# Mutations in a minibinder against a GyrI-like protein

The target is a GyrI-like small molecule binding domain-containing protein from Cytophagaceae.

Target sequence: MQTKQAPPMTVLYYAADTTLKDLGQFWNVTAQGIYREANRLGIDITGPIYWVYYGVDSNPDTVFRLEVSLPVSEAIGQPEGFAFKDWEPFTCLTDLHLGPWENLHTTYSRLIPAVFEQGKQPTRIFREMYLNMDLKHPQNNVTEVQIGIA

Starting binder sequence: RNNDYAAFSDLMEDLSSSDNPEVKEAVRRLLRAMLFYDKDDDESRERLEELFEELRDLMRENRDELFESDGEMRDAVRTLRNFQDEFLNQ

In silico complex, binder last:
Amino acid sequence: MQTKQAPPMTVLYYAADTTLKDLGQFWNVTAQGIYREANRLGIDITGPIYWVYYGVDSNPDTVFRLEVSLPVSEAIGQPEGFAFKDWEPFTCLTDLHLGPWENLHTTYSRLIPAVFEQGKQPTRIFREMYLNMDLKHPQNNVTEVQIGIA
Amino acid sequence: RNNDYAAFSDLMEDLSSSDNPEVKEAVRRLLRAMLFYDKDDDESRERLEELFEELRDLMRENRDELFESDGEMRDAVRTLRNFQDEFLNQ
Repeated sequence: MQTKQAPPMTVLYYAADTTLKDLGQFWNVTAQGIYREANRLGIDITGPIYWVYYGVDSNPDTVFRLEVSLPVSEAIGQPEGFAFKDWEPFTCLTDLHLGPWENLHTTYSRLIPAVFEQGKQPTRIFREMYLNMDLKHPQNNVTEVQIGIA
Repeated sequence: RNNDYAAFSDLMEDLSSSDNPEVKEAVRRLLRAMLFYDKDDDESRERLEELFEELRDLMRENRDELFESDGEMRDAVRTLRNFQDEFLNQ
């Protein structure tokens, strides 16, 4: 567990308004669709894929914005169904989650109290960075959870 | 920070690892409400108070599943109350 500032980067992203209960529908765009689009545009992929969450709250039925985001070397061409943006530096408390994503809540249960224990002020943004994403062997997944802090 | 925050963190991780789906969901709801807590919003405060009470009730109702003794359960309930008081008064 560590506090860090993630660097700025350019991303190709897919945006949707969704709920915590409906997240499963985005694995196809995450695993295939965004990579197919990056390849069609001829741009270099520079890092692992992220899910970025804006506006989650205590109610699992709350509609929030999800951005499935792939770091790229530059914004070139005209994406179809996707867009480009530049991320600013991101100050966060972070830890690794090893294994299946169905257990991600245990990592959040460790991280969220730690934000307050350290006297930090959470933002309304958090990110999941998928360092190893194996849909067929979930025990091999490696995910970095990033809780945005002020 | 003090021992109340550390004890709360340990308790939340332990409860999240249980096989009880109602307990796991109660922990998730509580932690999300903490992330978005607004001390100037009465509805935000009331929501947290409800979620802390719901979790304490679930801990009592599932004492045999979650804890080795009544003493361990009472310590966990006290941990939640101490943390709740400190968090809502910050």

All structures and binding outcomes here are predicted by computation, not measured.

## Round 1: E13D and L31V

Mutating the starting binder with E13D and L31V leaves predicted binding about the same, so the parent sequence is kept. In helix 1, the shorter D13 still touches target R110 but loses the salt bridge, while binder S16 loses its contacts and S9 gains a hydrogen bond to target E117. In helix 2, V31 preserves leucine's packing against target S109, I112 and P113.

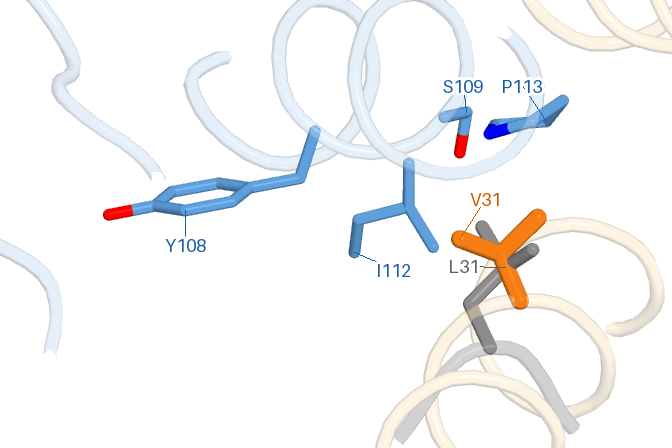
L31V beside target Y108, S109, I112 and P113, with the old side chain gray, the new one orange and target residues blue. Each close-up shows one of several predicted models, with close polar atoms joined by dashes; the text follows the consensus of the predictions, so the two can differ.

## Round 2: L31E

L31E is predicted to impair binding and is discarded. The complex can no longer be modelled reliably, so the new contacts are unknown. Since valine is tolerated here, the likely problem is burying a charge against nonpolar target I112 and P113.

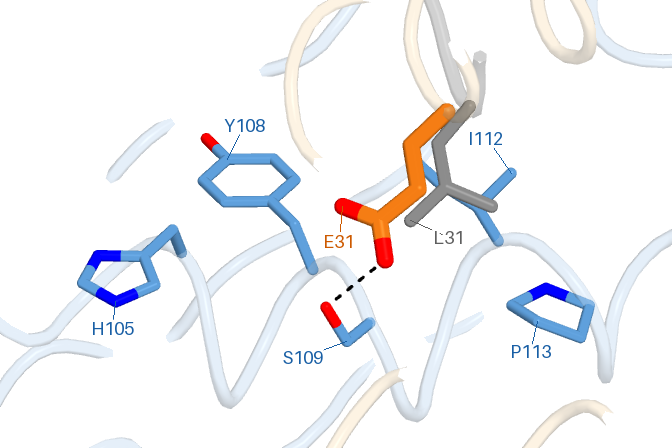
L31E with target H105, Y108, S109, I112 and P113.

## Round 3: M34Y

M34Y, in helix 2, underperforms in silico and is dropped. The parent's methionine rests against target F116, whereas the mutant yields no dependable binding arrangement. A rigid, hydroxyl-bearing ring may fit poorly where a flexible nonpolar chain can adapt.

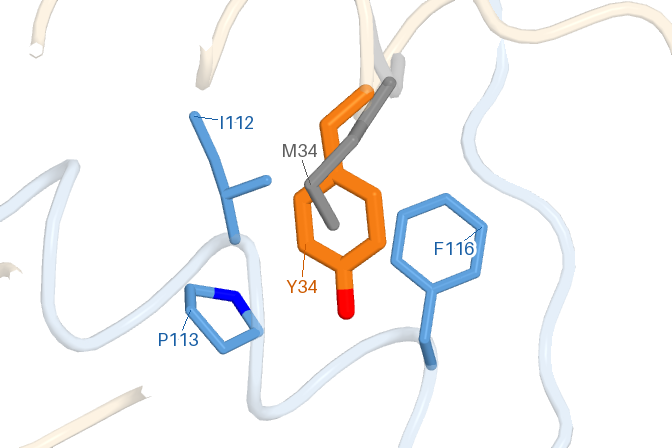
M34Y near target I112, P113 and F116.

## Round 4: S16D

With S16D in helix 1, predicted binding is essentially unchanged, and the parent sequence stays. Serine touches target T106 and hydrogen-bonds to target H105 and S109. Aspartate hydrogen-bonds to these same residues and to the T106 backbone, but the cost of desolvating its charge may cancel any gain.

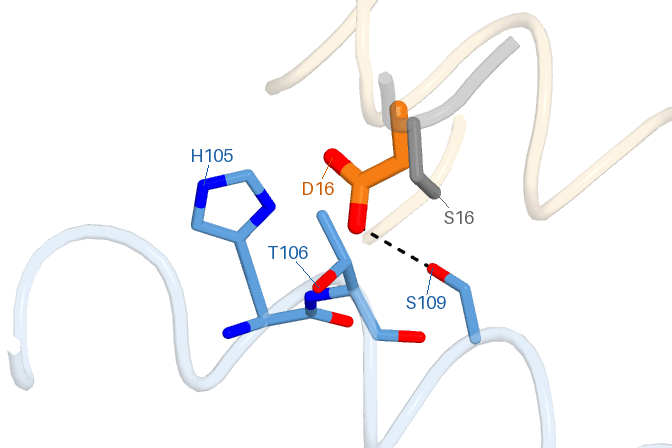
S16D with target H105, T106 and S109.

## Round 5: R28Q and R47E

Together, R28Q and R47E strengthen the modelled interaction, and both enter the parent sequence. In helix 2, Q28 keeps arginine's contact with target H105 and adds hydrogen bonds to that residue's backbone and to target S109, as suits an amide that can both donate and accept. In helix 3, E47 hydrogen-bonds to target S58, which arginine only grazed. Either mutation, or both, could account for the gain.

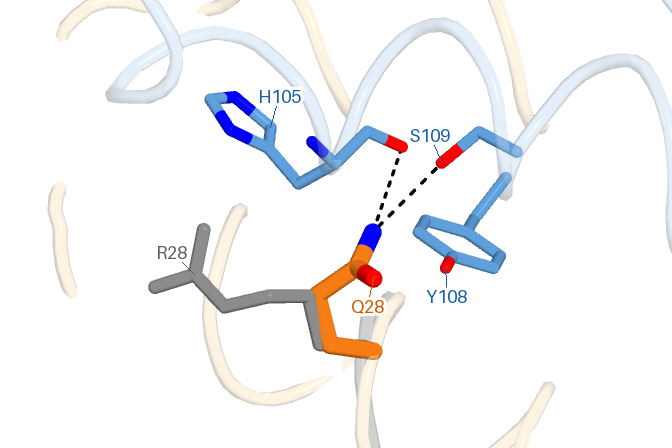
R28Q beside target H105, Y108 and S109.

## Round 6: M12F

Predicted binding is reduced by M12F, in helix 1, so methionine stays. Both side chains touch target P113, but with phenylalanine, binder S9 leaves that proline and binder Y5 leaves target F116. New contacts form elsewhere, suggesting that the ring shifts the helix into a less favorable fit.

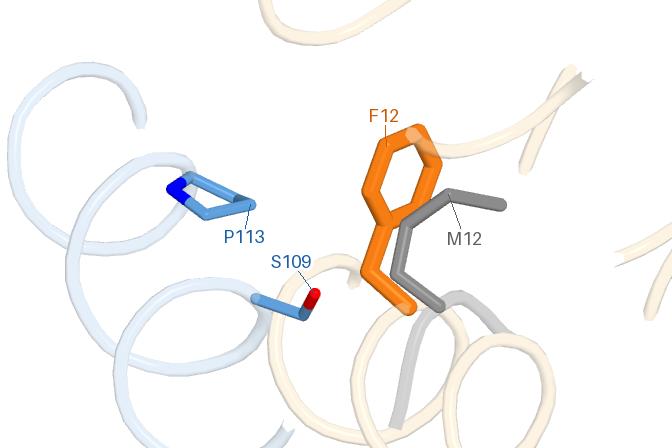
M12F next to target S109 and P113.

## Round 7: A6R and A33V

The combination of A6R and A33V underperforms in silico, and neither is retained. Like the alanines, R6 in helix 1 only skims target E117, and V33 in helix 2 only skims target S58. Despite added packing elsewhere, hydrogen bonds disappear between binder Q28 and target S109 and between binder R32 and the target D57 backbone. These indirect losses may matter, but cannot be assigned to either mutation.

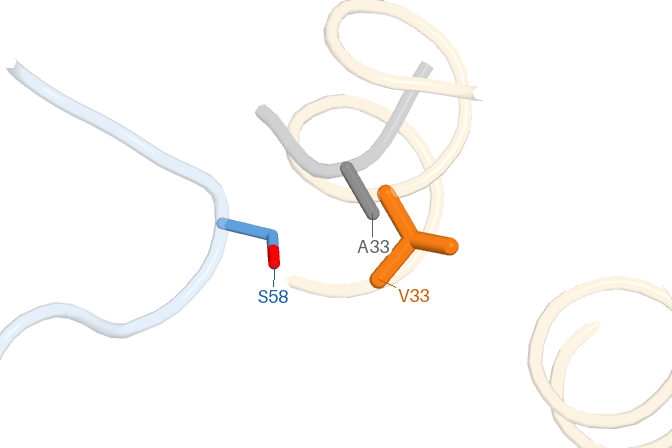
A33V near target S58.

## Round 8: A33Y

The modelled interaction gets weaker with A33Y, which is set aside. Tyrosine makes fuller contact with target S58 than alanine does, but binder E47 loses its hydrogen bond to that serine. The ring may crowd this target loop.

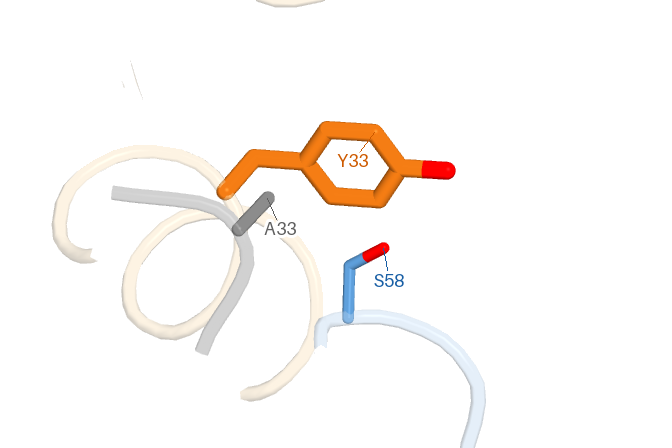
A33Y beside target S58.

## Round 9: Y5L and R29H

Y5L with R29H is predicted to impair binding, leaving the parent sequence in place. In helix 1, L5 keeps tyrosine's contact with target E117 but not with F116. In helix 2, H29 remains as marginal to target S58 as arginine was. Lost aromatic packing is a plausible cause, although binder Q28 and R32 also lose hydrogen bonds and neither mutation is tested alone.

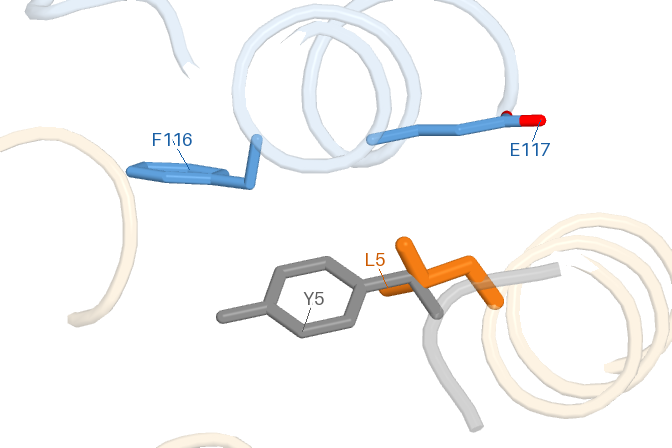
Y5L with target F116 and E117.

## Round 10: R32F

R32F, in helix 2, outperforms the parent sequence by a wide margin in silico and is carried forward. Arginine lay against target L20, D57 and S58, hydrogen-bonding to the loop backbone. Phenylalanine instead settles among target V56, Y108, I112 and F126. Burying a ring in this hydrophobic, partly aromatic pocket apparently outweighs the loss of polar contacts, including the salt bridge from binder E13 to target R110.

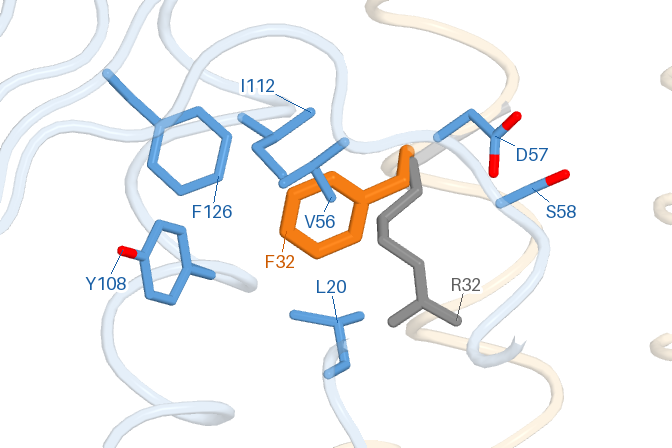
R32F among target L20, V56, D57, S58, Y108, I112 and F126.

## Round 11: M12Y and E13D

Predicted binding falls sharply with M12Y and E13D, and both are rejected. In the parent, M12 touches target P113 and E13 touches target R110; the mutant cannot be placed with any certainty. The earlier tolerance of E13D alongside L31V and the setback with M12F point toward the ring at position 12, though this round does not isolate it.

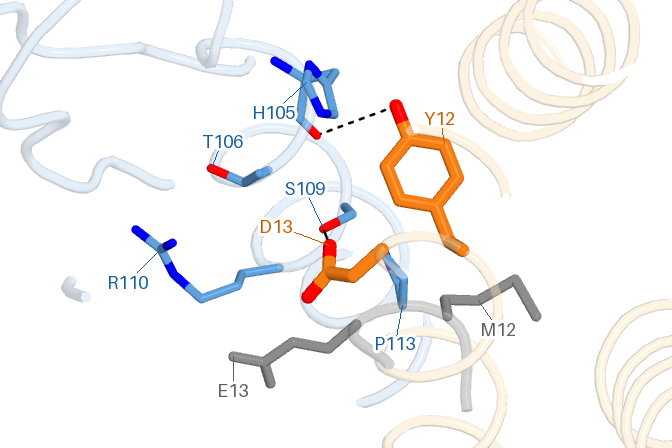
M12Y and E13D with target H105, T106, S109, R110 and P113.

## Round 12: F32L

F32L makes the modelled interaction much weaker, so phenylalanine remains. Leucine keeps contact with target V56 but lies along D57 and S58 instead of reaching Y108, I112 and F126. Hydrophobicity alone seems insufficient: the pocket probably needs the reach and flat face of the ring.

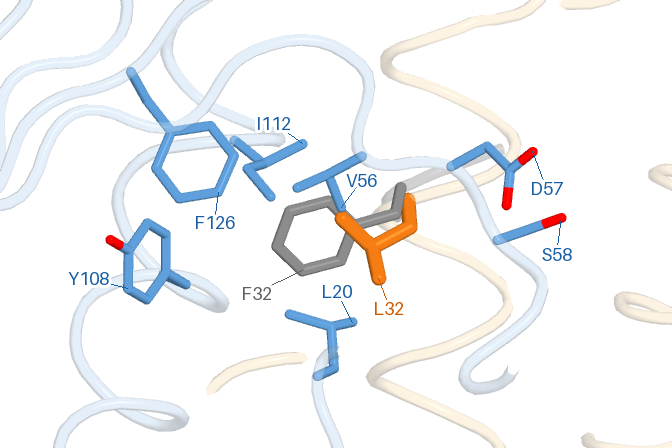
F32L among target L20, V56, D57, S58, Y108, I112 and F126.

## Round 13: E47D

E47D has no appreciable effect on predicted binding and is not adopted. The shorter acid loses the hydrogen bond to target S58 and finds no lasting partner, while binder R1 gains contact with target E117. That hydrogen bond appears dispensable in this parent sequence.

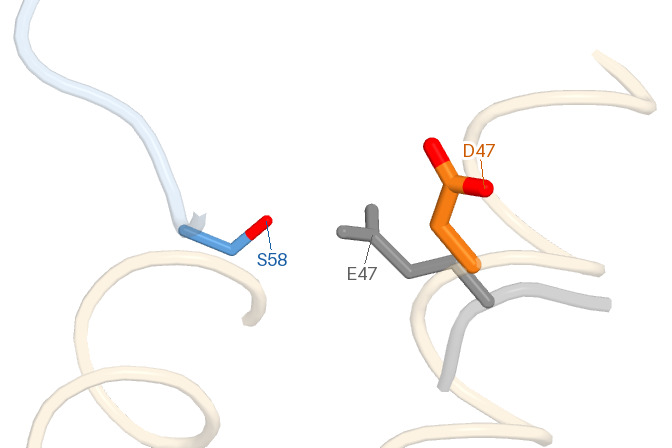
E47D near target S58.

## Round 14: F87H

F87H, in helix 4, is predicted to impair binding severely and is discarded. Histidine still meets target F116, but its smaller, more polar ring is probably a poorer partner than phenylalanine. Binder M12 also loses contact with target P113, and binder Q28 loses its hydrogen bond to the target H105 backbone, suggesting a wider disturbance.

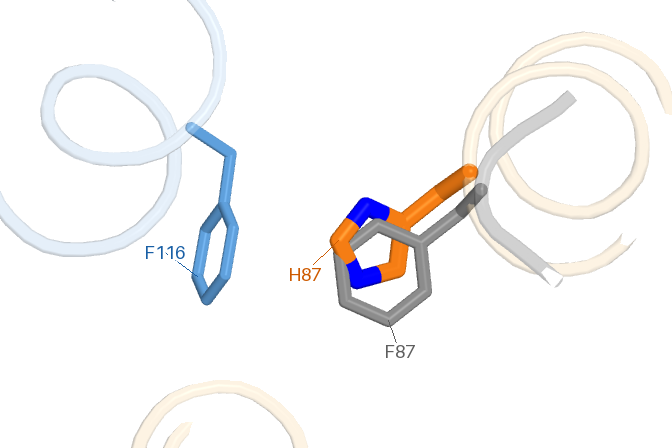
F87H beside target F116.

## Round 15: Y5W

Y5W greatly underperforms in silico, and tyrosine is retained. Tryptophan keeps the contacts with target F116 and E117 and extends to P113, but binder M12 loses that proline and binder S9 loses its hydrogen bond to target E117. The larger ring may gain contact at its neighbors' expense.

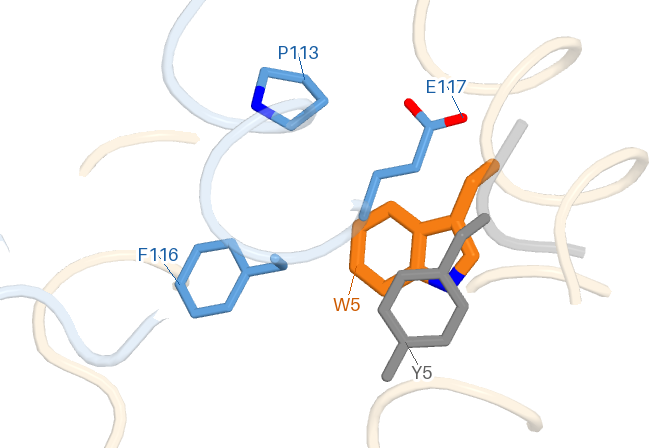
Y5W with target P113, F116 and E117.

## Round 16: A33R

Predicted binding holds roughly level with A33R, so the parent sequence stands. Where alanine only brushes target S58, arginine forms a salt bridge with target D57. Such a pair at the interface edge may add little because water competes for both charges.

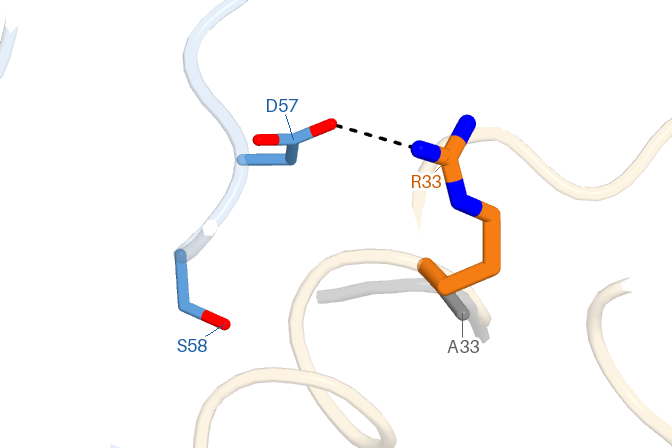
A33R near target D57 and S58.

## Round 17: F36A

F36A, in helix 2, is predicted to improve binding and is kept. Alanine gives up contact with target V56 but still touches D57 and R124, while binder F32 gains contact with target D57. Removing a bulky ring beside these charged residues may let the target loop settle more closely around F32.

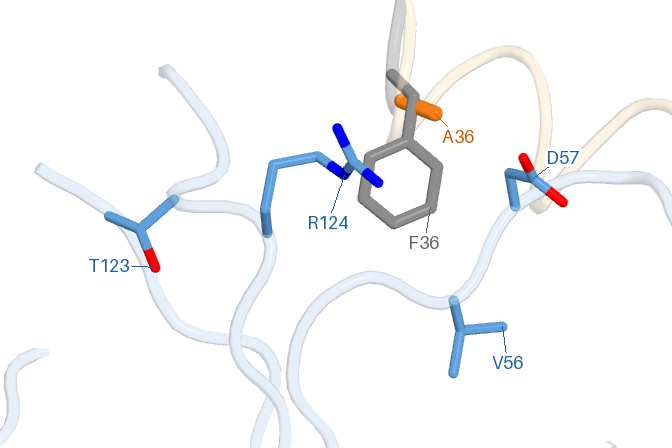
F36A with target V56, D57, T123 and R124.

## Final design

The best design carries R28Q, R32F, F36A and R47E. It far outperforms the starting binder in silico, and its interface is predicted with confidence.

Final binder sequence: RNNDYAAFSDLMEDLSSSDNPEVKEAVQRLLFAMLAYDKDDDESREELEELFEELRDLMRENRDELFESDGEMRDAVRTLRNFQDEFLNQ

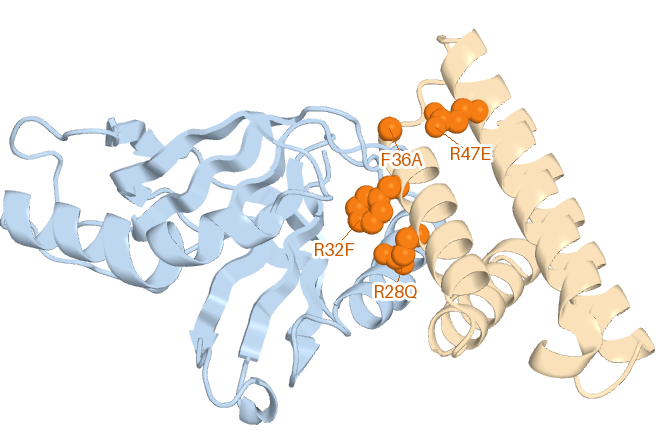
The final complex, with the target pale blue, the binder pale orange and side chains that differ from the start as orange spheres.

## What the target wants from a binder

Above all, the predictions favor phenylalanine at binder position 32, reaching the pocket formed by target V56, Y108, I112 and F126; arginine and leucine fare much worse. Nearby, at binder position 36, they prefer a small alanine to another phenylalanine.

They also favor closely fitted, largely nonpolar packing along the target helix bearing I112, P113 and F116. On the binder, this means an aliphatic residue at 31, flexible methionines at 12 and 34, tyrosine at 5 and phenylalanine at 87. Among polar residues, binder Q28 hydrogen-bonds to target H105 and S109, although its predicted benefit is seen only together with E47.

Changes to avoid in the binder are an acid at 31, aromatic rings at 12 or 34, histidine at 87, tryptophan at 5 and tyrosine at 33. Extra polar contacts from D16 or R33 bring no clear predicted gain.